The target is a ubiquitin-like protease family profile domain-containing protein from Aegilops tauschii.

Target sequence: MLLFPALQKLGAAPHDSHWYVLSLNLKAKRFEVLDSLHEEDSPSLIEHATRYMNAIKKAWLIAYKDSHKQIQDYELVYIDVLKQENGIDCGFFTLMFLELWNGKNNPAFTHDQVPALKKILTLRWLNHTHNKCKQWSHHLFGNNS

Starting minibinder sequence: QSRFEAILFFFYLRSNFRSILDIVKELKGFGDDDEDEAEYEVYYLIILLYLNKVKETATEEEKEELYN

Co-folded model of the target and the binder:
Amino acid sequence: MLLFPALQKLGAAPHDSHWYVLSLNLKAKRFEVLDSLHEEDSPSLIEHATRYMNAIKKAWLIAYKDSHKQIQDYELVYIDVLKQENGIDCGFFTLMFLELWNGKNNPAFTHDQVPALKKILTLRWLNHTHNKCKQWSHHLFGNNS
Amino acid sequence: QSRFEAILFFFYLRSNFRSILDIVKELKGFGDDDEDEAEYEVYYLIILLYLNKVKETATEEEKEELYN
Repeated sequence: MLLFPALQKLGAAPHDSHWYVLSLNLKAKRFEVLDSLHEEDSPSLIEHATRYMNAIKKAWLIAYKDSHKQIQDYELVYIDVLKQENGIDCGFFTLMFLELWNGKNNPAFTHDQVPALKKILTLRWLNHTHNKCKQWSHHLFGNNS
Repeated sequence: QSRFEAILFFFYLRSNFRSILDIVKELKGFGDDDEDEAEYEVYYLIILLYLNKVKETATEEEKEELYN
């Protein structure tokens, strides 16, 4: 299963951006949308996720040309997940989905747990970033020959 | 843990989207009329780099899932 963080621009300003998760589920043979803001019938979500899915399908043919997986016919499905109660928490919810989504069971957490989980999750990702951040520049600029 | 390394690499690329866009526009000769096409190329490039990073950090079990 591959997880793709997705950023949707809702307006011109940086604070008008929305993070969500697109999952490529190779076992279930589908793409999955985990979005803490939009409902299943959101036209803007469907449009953005479909364009992203099509870009992933195109990139797959180059990066994994020797793969026997036939992802071209995978369909996009919506996963019913916990919704953010404010306009600022999509980043936190996205990190929770990246942490908890296993391709089968909905991410299991409640609104009462959010303040504690914010502290725990922030420390885990910061500690991971501290150890790995320098490696990423080599891949971006091709210096990792 | 290898999943987190690839995802953090993706966030790094995504946070540099504007800088990558400027480079792609210069290298590919995109003009102002081609802005949407240039942005699509950057999204595609980021996805491609991420998929290669996943391949590099994958365990043998994860590679089996990706290829078979």

Every structure and effect described here comes from computational prediction, not measurement.

## Candidate 1: positions 8 and 47

L8H/I47P is expected to reduce affinity. Binder Ile47, in helix 2, packs against target Tyr52, Ala55, Ile56 and Ala59, whereas proline only grazes this patch and, lacking a backbone NH, may also disturb the helix. In helix 1, His8 keeps the leucine's contacts with target Trp125 and His128 but trades Thr129 for Trp136. Proline is the likelier culprit, and the starting design remains the running best.

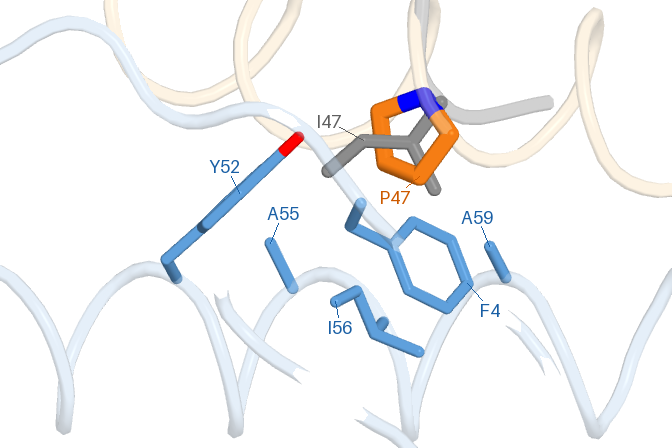
I47P beside target Tyr52, Ala55, Ile56 and Ala59, with the old side chain gray, the new one orange and target residues blue. Throughout, dashed lines are the polar contacts of just the one model drawn; the text counts only contacts that most of the models share.

## Candidate 2: positions 11 and 48

F11V/L48M is predicted to destabilize the complex. Binder Phe11 spans target Pro5, Trp19, Leu95 and Leu98, while the smaller valine reaches only Pro5. Met48 keeps the leucine's contacts with target Ile62 and Ala63 and adds Ala59. The lost hydrophobic packing at position 11 probably outweighs that addition, and neither substitution is kept.

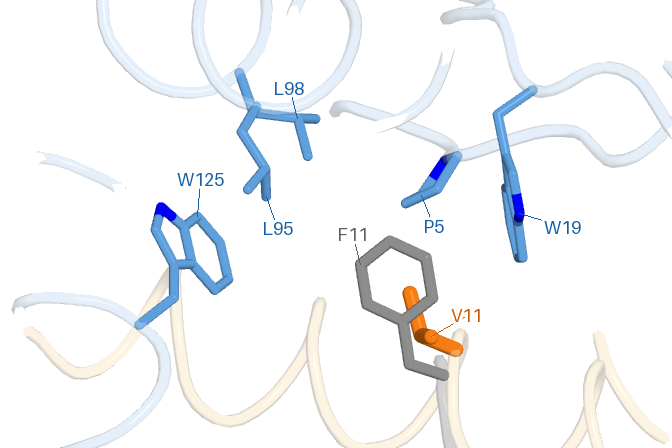
F11V with target Pro5, Trp19, Leu95, Leu98 and Trp125.

## Candidate 3: positions 14, 44 and 65

R14Y/Y44H/E65D is a predicted loss. Binder Tyr14 still packs on target Leu7 and Trp19, and His44 on target Lys58 and Ala59. The visible change is in helix 3, where the shorter Asp65 gives up glutamate's hydrogen bond to the target Met1 backbone and its packing on Leu26. Reduced reach may matter, though the three effects cannot be separated. The starting design stays.

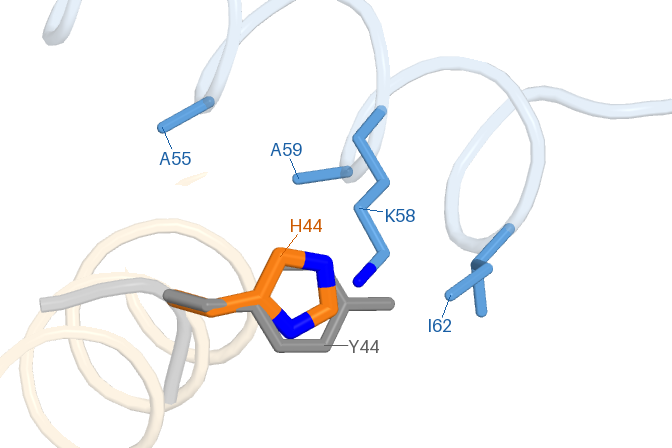
Y44H with target Ala55, Lys58, Ala59 and Ile62.

## Candidate 4: positions 14, 40 and 67

R14M/Y40D/Y67E is predicted to boost binding. Binder Asp40 replaces tyrosine's packing on target Ala55 with a salt bridge to Arg51, which binder Asp36 now also engages. Met14 covers target Leu7 and Trp19 as arginine did, without placing a charge against them. Glu67 keeps the backbone hydrogen bond with target His68 and packs on Tyr64. Charge pairing and a better hydrophobic match could both contribute. All three substitutions enter the running best.

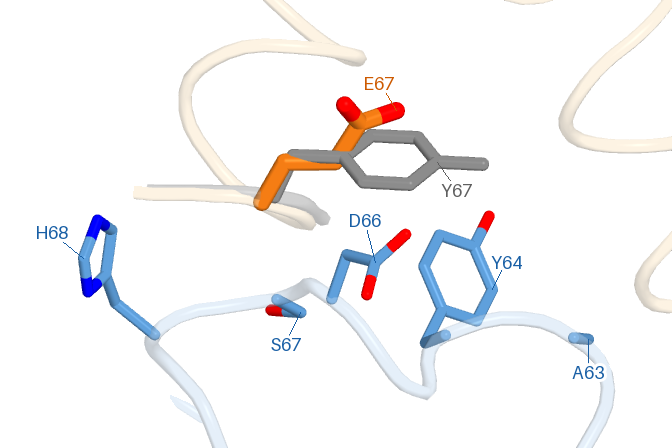
Y67E with target Ala63, Tyr64, Asp66, Ser67 and His68.

## Candidate 5: positions 10 and 66

F10L/L66V leaves predicted affinity about the same. Binder Leu10 touches target Phe4 and Pro5, just as phenylalanine does. Val66 exchanges target Leu2 for Trp60 while keeping Tyr64 and the backbone hydrogen bond to Ser67. In this pose, smaller hydrophobic residues seem adequate, but they offer no advantage and are not carried forward.

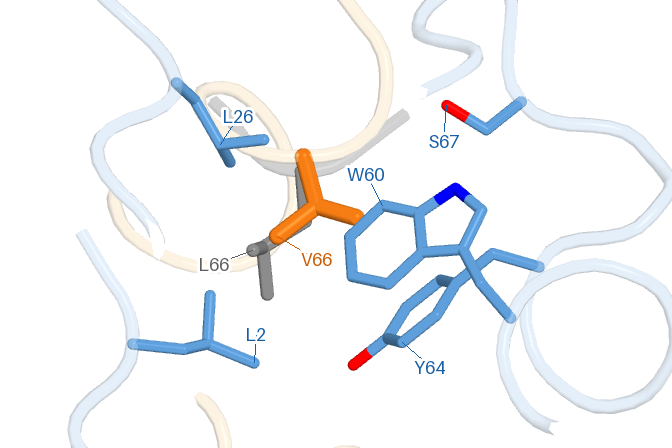
L66V with target Leu2, Leu26, Trp60, Tyr64 and Ser67.

## Candidate 6: positions 40 and 47

D40Q/I47D is computed to be unfavorable. Neutral binder Gln40 hydrogen-bonds to the backbone of target Arg51 but cannot form the salt bridge. Asp47 makes hydrogen bonds with target Tyr52 and Ile56, yet loses isoleucine's packing on Ala55 and Ala59. Those bonds may not repay the cost of stripping water from a carboxylate on a greasy surface. Candidate 4 remains the running best.

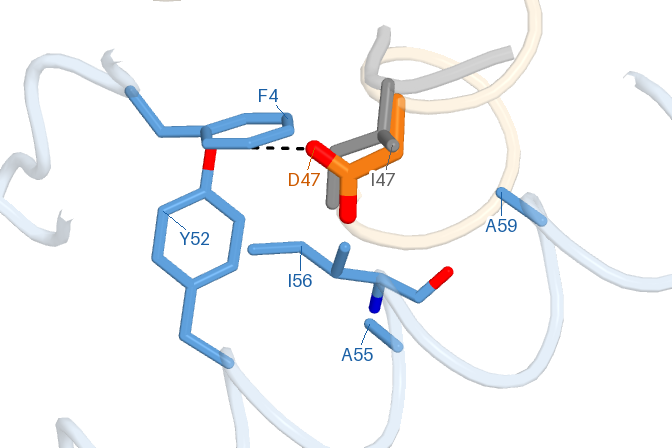
I47D with target Phe4, Tyr52, Ala55, Ile56 and Ala59.

## Candidate 7: positions 18, 42, 43 and 44

R18Y/V42T/Y43I/Y44F is expected to enhance affinity. Binder Arg18 sits near the like charge of target Lys9, whereas tyrosine packs against that lysine, plausibly relieving repulsion. Phe44 adds target Ile62 to its contacts with Lys58 and Ala59. Ile43 retains target Tyr52 but gives up hydrogen bonds to Leu7 and His48, and position 42 has no stable contact before or after. The four substitutions join the running best together.

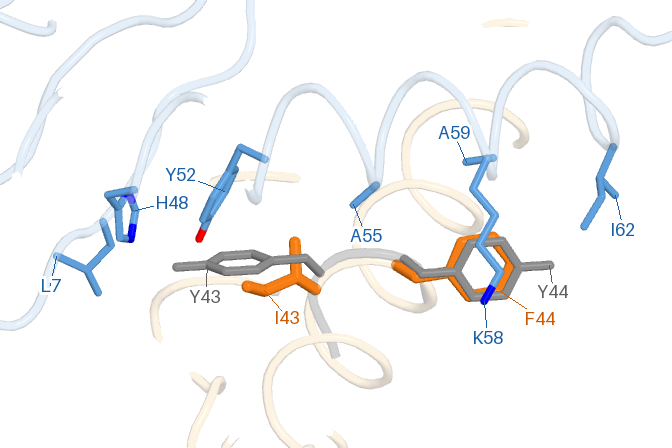
Y44F and Y43I with target His48, Tyr52, Lys58, Ala59 and Ile62.

## Candidate 8: positions 15 and 46

S15E/I46Q brings a large predicted gain. Binder Ser15 only brushes target Trp19, while glutamate packs on Cys133. Position 46 stays out of steady contact. Such modest local changes do not explain the result, but the binder also shifts its pose.

Binder Leu8 leaves target Trp125 and His128, Arg3 hydrogen-bonds to the backbone of target Leu98 and Glu99, and Phe10 settles into a hydrophobic pocket that includes target Trp19, Leu95, Leu98 and Leu140. This reseating of helix 1 probably supplies the gain. Candidate 8 becomes the running best.

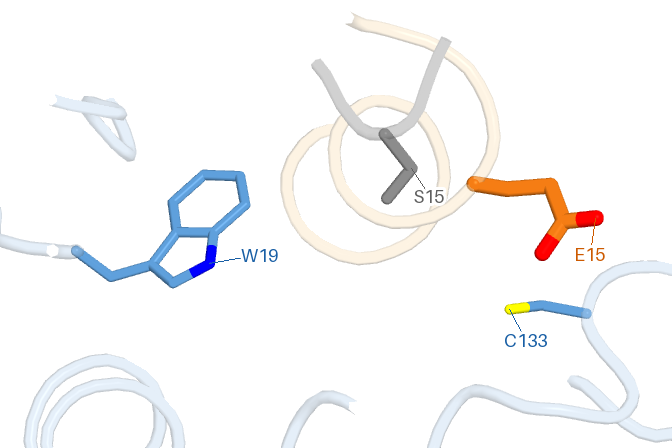
S15E with target Trp19 and Cys133.

## Candidate 9: positions 3 and 47

R3L/I47S is predicted to diminish binding sharply. Leucine's side chain cannot replace the hydrogen bonds from binder Arg3 to the backbone of target Leu98, Glu99 and Trp101. Ser47 retains only target Ile56 from isoleucine's broad patch. The pose shifts, returning binder Leu8 to target Trp125 and His128. Both helices appear to lose an anchor, and neither substitution is kept.

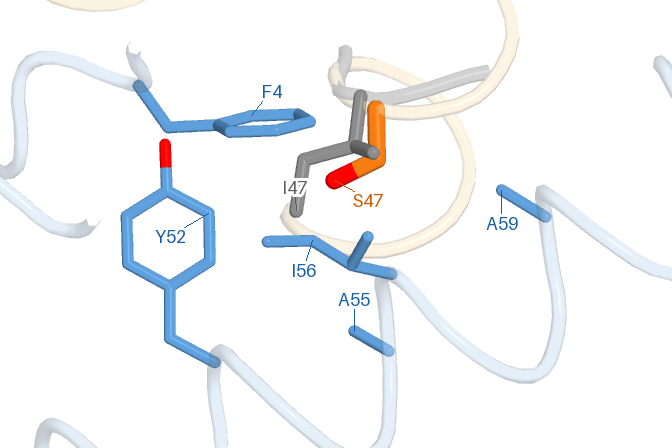
I47S with target Phe4, Tyr52, Ala55, Ile56 and Ala59.

## Candidate 10: positions 3 and 10

R3E/F10R is computed to be strongly unfavorable. No reliable binding arrangement emerges, so only the old contacts can guide interpretation. Glutamate at binder position 3 would bring negative charge toward target Glu99 and the neighboring backbone carbonyls, while arginine would put a charge into the nonpolar pocket that Phe10 fills. Either could be disruptive, and the running best is unchanged.

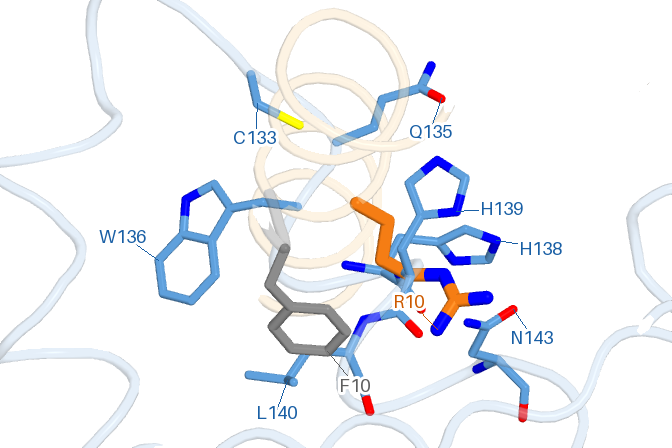
F10R laid onto the earlier design's pose, with target Cys133, Trp136, His139 and Leu140.

## Candidate 11: positions 11 and 48

F11Y/L48I is a large predicted loss. Binder Phe11 lies against target Leu95, Trp125 and Trp136. In a shifted pose, tyrosine leaves Trp136 and adds Pro5, Trp19 and Leu98, while binder Arg3 loses its hydrogen bonds to target Leu98 and Glu99. Ile48 keeps the leucine's partners, target Ala59 and Ile62. The added hydroxyl may fit poorly among nonpolar neighbors, despite the ring's wider contacts. The pair is set aside.

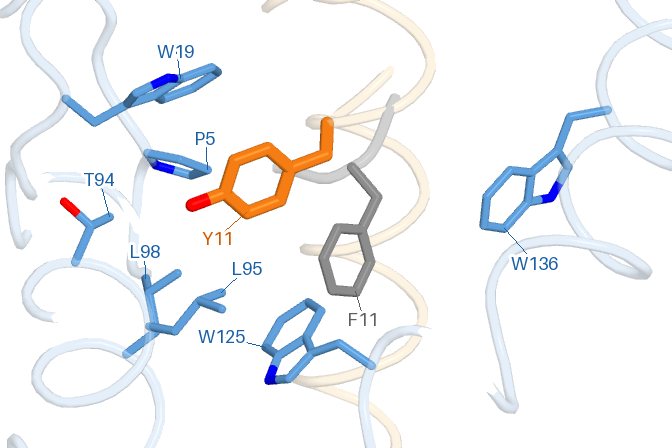
F11Y with target Pro5, Trp19, Leu95, Leu98, Trp125 and Trp136.

## Candidate 12: positions 6, 18, 40 and 54

A6K/Y18F/D40E/V54I is expected to reduce affinity substantially. Binder Lys6 loses alanine's packing on target Leu3. Phe18 lacks the hydroxyl for tyrosine's hydrogen bond to target Ser17 and also leaves Leu7, Lys9 and Pro14. Meanwhile, Glu40 preserves the salt bridge to target Arg51, and Ile54 gains packing on target Leu2. The damage therefore seems to lie in helix 1, and none of the four is kept.

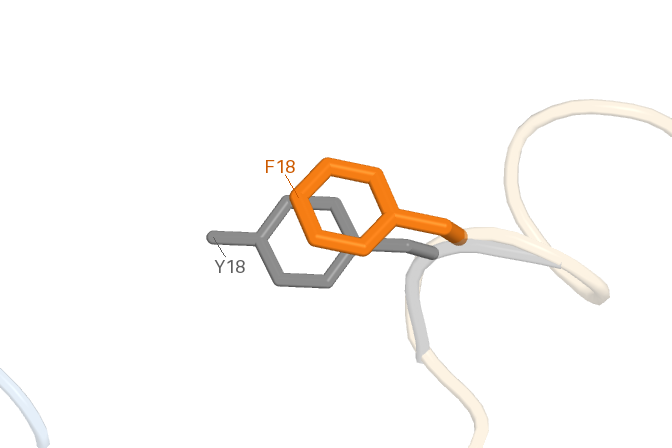
Y18F, with the old binder laid onto the new pose and no target residue close enough to draw.

## Candidate 13: positions 15 and 40

E15Y/D40W is predicted to destabilize the complex. Binder Tyr15 loses glutamate's contact with target Cys133 and finds no lasting partner. Trp40 packs on target His48, Arg51 and Tyr52 but sacrifices the salt bridge. The pose shifts too, loosening binder Arg3 from target Glu99 and Trp101. Extra aromatic surface apparently fails to compensate, so candidate 8 stays the running best.

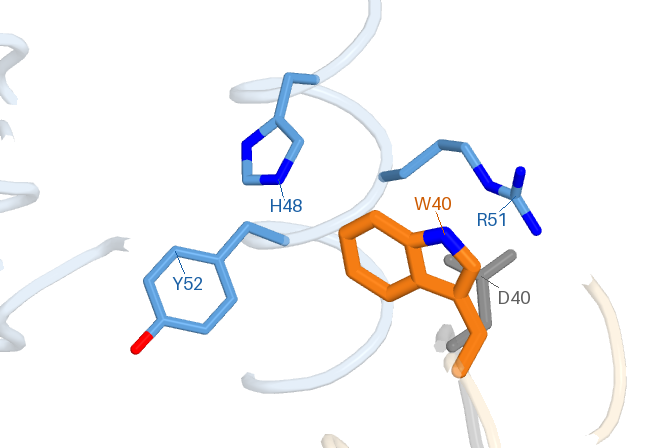
D40W with target His48, Arg51 and Tyr52.

## Candidate 14: positions 14, 18, 26 and 35

M14R/Y18M/E26K/E35A is predicted to diminish binding greatly. Binder Arg14 keeps target Trp19 but loses methionine's packing on His139 and Leu140. Met18 merely skims target Lys9, and Ala35 removes a salt bridge to the same lysine. Position 26 has no steady partner in either form. Lost packing and lost charge pairing probably add up, and the set is dropped.

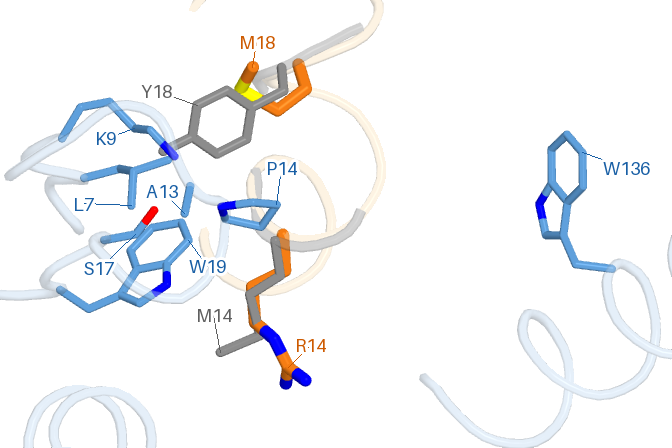
M14R and Y18M with target Leu7, Lys9, Pro14, Ser17 and Trp19.

## Candidate 15: positions 36, 39, 44 and 65

For D36E/E39Q/F44Y/E65S, the predicted loss is large. Binder Glu36 keeps its charge but hardly reaches target Arg51, and Gln39 forfeits salt bridges to target Lys9 and Arg51. Tyr44 loses target Ile62, Ser65 loses the hydrogen bond to target Met1, and the pose shifts. Weakening the acidic cluster is a plausible cause, though not an isolated one. The running best holds.

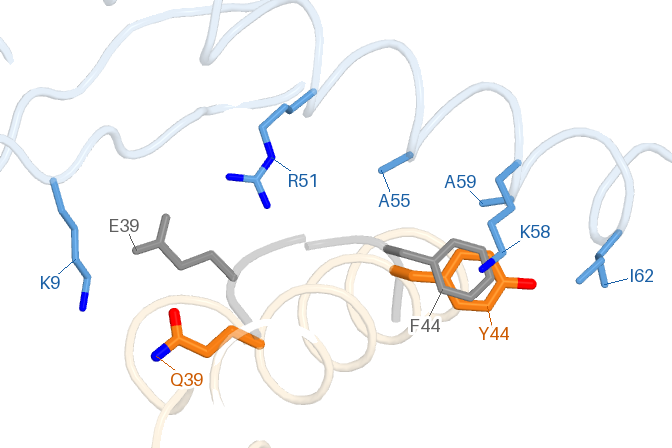
F44Y and E39Q with target Lys9, Arg51, Lys58, Ala59 and Ile62.

## Candidate 16: positions 7, 10 and 17

I7L/F10L/F17I is computed to be highly unfavorable. Binder Ile7 packs on target Leu95, Leu98, Glu99 and Trp125, and Phe10 fills its pocket, but both replacement leucines touch only target Pro5. Ile17 loses phenylalanine's contact with target Leu7. F10L appears tolerated in candidate 5, before the ring occupies the pocket, so its cost may depend on the pose or come from the accompanying substitutions. None is kept.

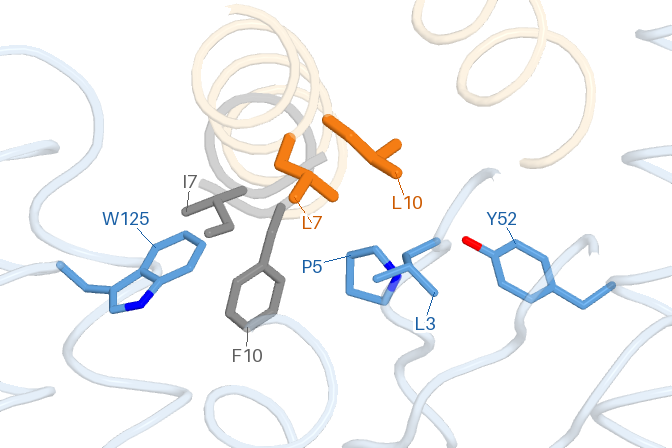
F10L and I7L, with the old binder laid onto the new pose, beside target Leu3, Pro5, Tyr52 and Trp125.

## Candidate 17: positions 10, 11 and 51

F10R/F11W/L51M is expected to reduce affinity severely, and the binder cannot be placed with confidence. The substitutions remove binder Phe10 from its pocket, enlarge the ring facing target Leu95, Trp125 and Trp136, and replace Leu51, which packs on target Phe4, Ala59, Trp60, Ala63 and Tyr64. F10R is shared with the similarly unresolved candidate 10, making it the leading suspect. The running best is unchanged.

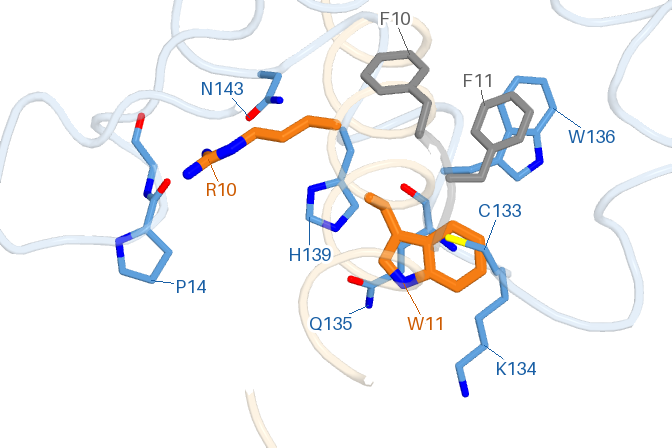
F10R and F11W laid onto the earlier design's pose, with target Pro14, Cys133, Trp136 and His139.

## Candidate 18: positions 17, 51 and 67

F17D/L51V/E67R is predicted to destabilize the complex markedly. Binder Asp17 keeps target Leu7 and gains a salt bridge to Lys9, but binder Glu35 loses its own bridge to that lysine. The shorter Val51 no longer reaches target Ala59 or Trp60, and Arg67 gives up glutamate's contacts with target Tyr64 and His68. One charge pair seems merely to replace another while packing erodes, and the substitutions are discarded.

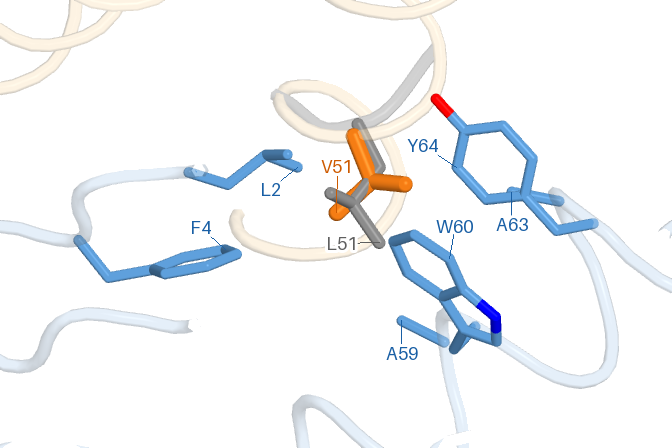
L51V with target Phe4, Ala59, Trp60, Ala63 and Tyr64.

## Candidate 19: positions 6, 14 and 50

A6Y/M14I/Y50F gives a large predicted loss. Binder Tyr6 loses alanine's contact with target Leu3, suggesting little room for bulk. Branched Ile14 keeps target Trp19 but meets Pro5 and Leu7 in place of His139 and Leu140. Phe50 still packs on target Phe4, yet lacks the hydroxyl that bonds to the Leu3 backbone. Any of these could contribute, and none is carried forward.

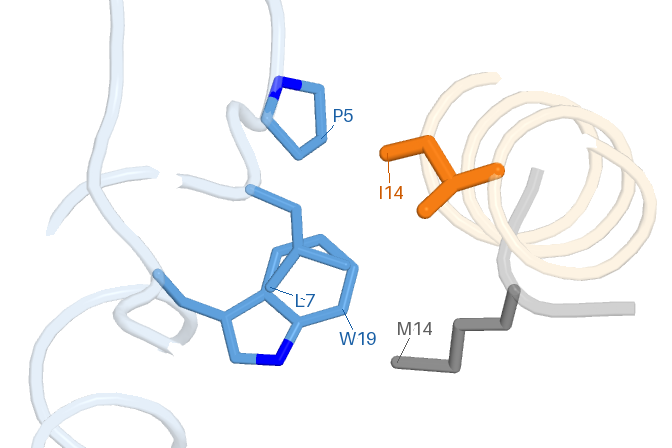
M14I, with the old binder laid onto the new pose, beside target Pro5, Leu7 and Trp19.

## What the target wants

Candidate 8 is the best design overall, carrying R14M/S15E/R18Y/Y40D/V42T/Y43I/Y44F/I46Q/Y67E. Its modelled interface is confident, and it is predicted to bind far better than the starting design.

Final sequence: QSRFEAILFFFYLMENFYSILDIVKELKGFGDDDEDEAEDETIFLQILLYLNKVKETATEEEKEELEN

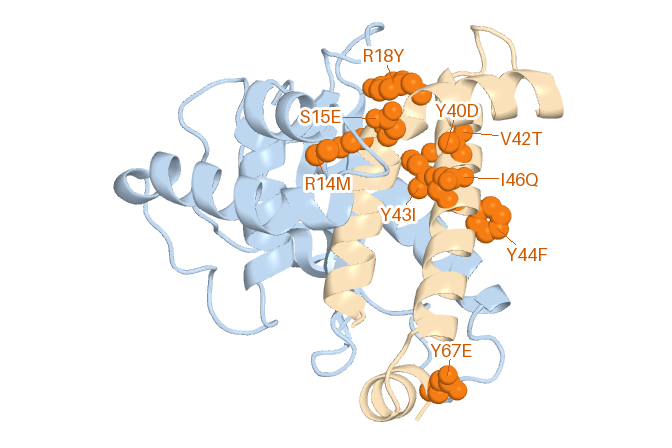
The whole final complex, with the target pale blue, the binder pale orange and side chains that differ from the start as orange spheres.

On binder helix 1, the predictions favor a closely fitted hydrophobic face: Ile7, Phe10, Phe11 and Met14 against target Trp19, Leu95, Leu98, Trp125, Trp136 and Leu140, with a small Ala6 beside target Leu3. Hydrogen bonds flank this face, from binder Arg3 to the backbone around target Glu99 and from binder Tyr18 to target Ser17. Binder Glu15 rests on target Cys133.

On helix 2, they favor acidic residues at 35, 36, 39 and 40 facing target Lys9 and Arg51, followed by nonpolar Phe44, Ile47, Leu48 and Leu51 along the target surface from Tyr52 to Tyr64. Binder Tyr50 and Glu65 supply hydrogen bonds to the target's N-terminal backbone, and Leu66 and Glu67 pack on target Tyr64.

The predictions disfavor charge at binder position 10, proline or polar residues at 47, resizing the side chain at 11, bulk at 6, and removing Arg3 or the acidic cluster. Many predicted losses also coincide with helix 1 slipping back toward its earlier contacts, so preserving its seat appears to matter more than adding a local contact. Because substitutions always come in groups, each single-position preference remains an inference.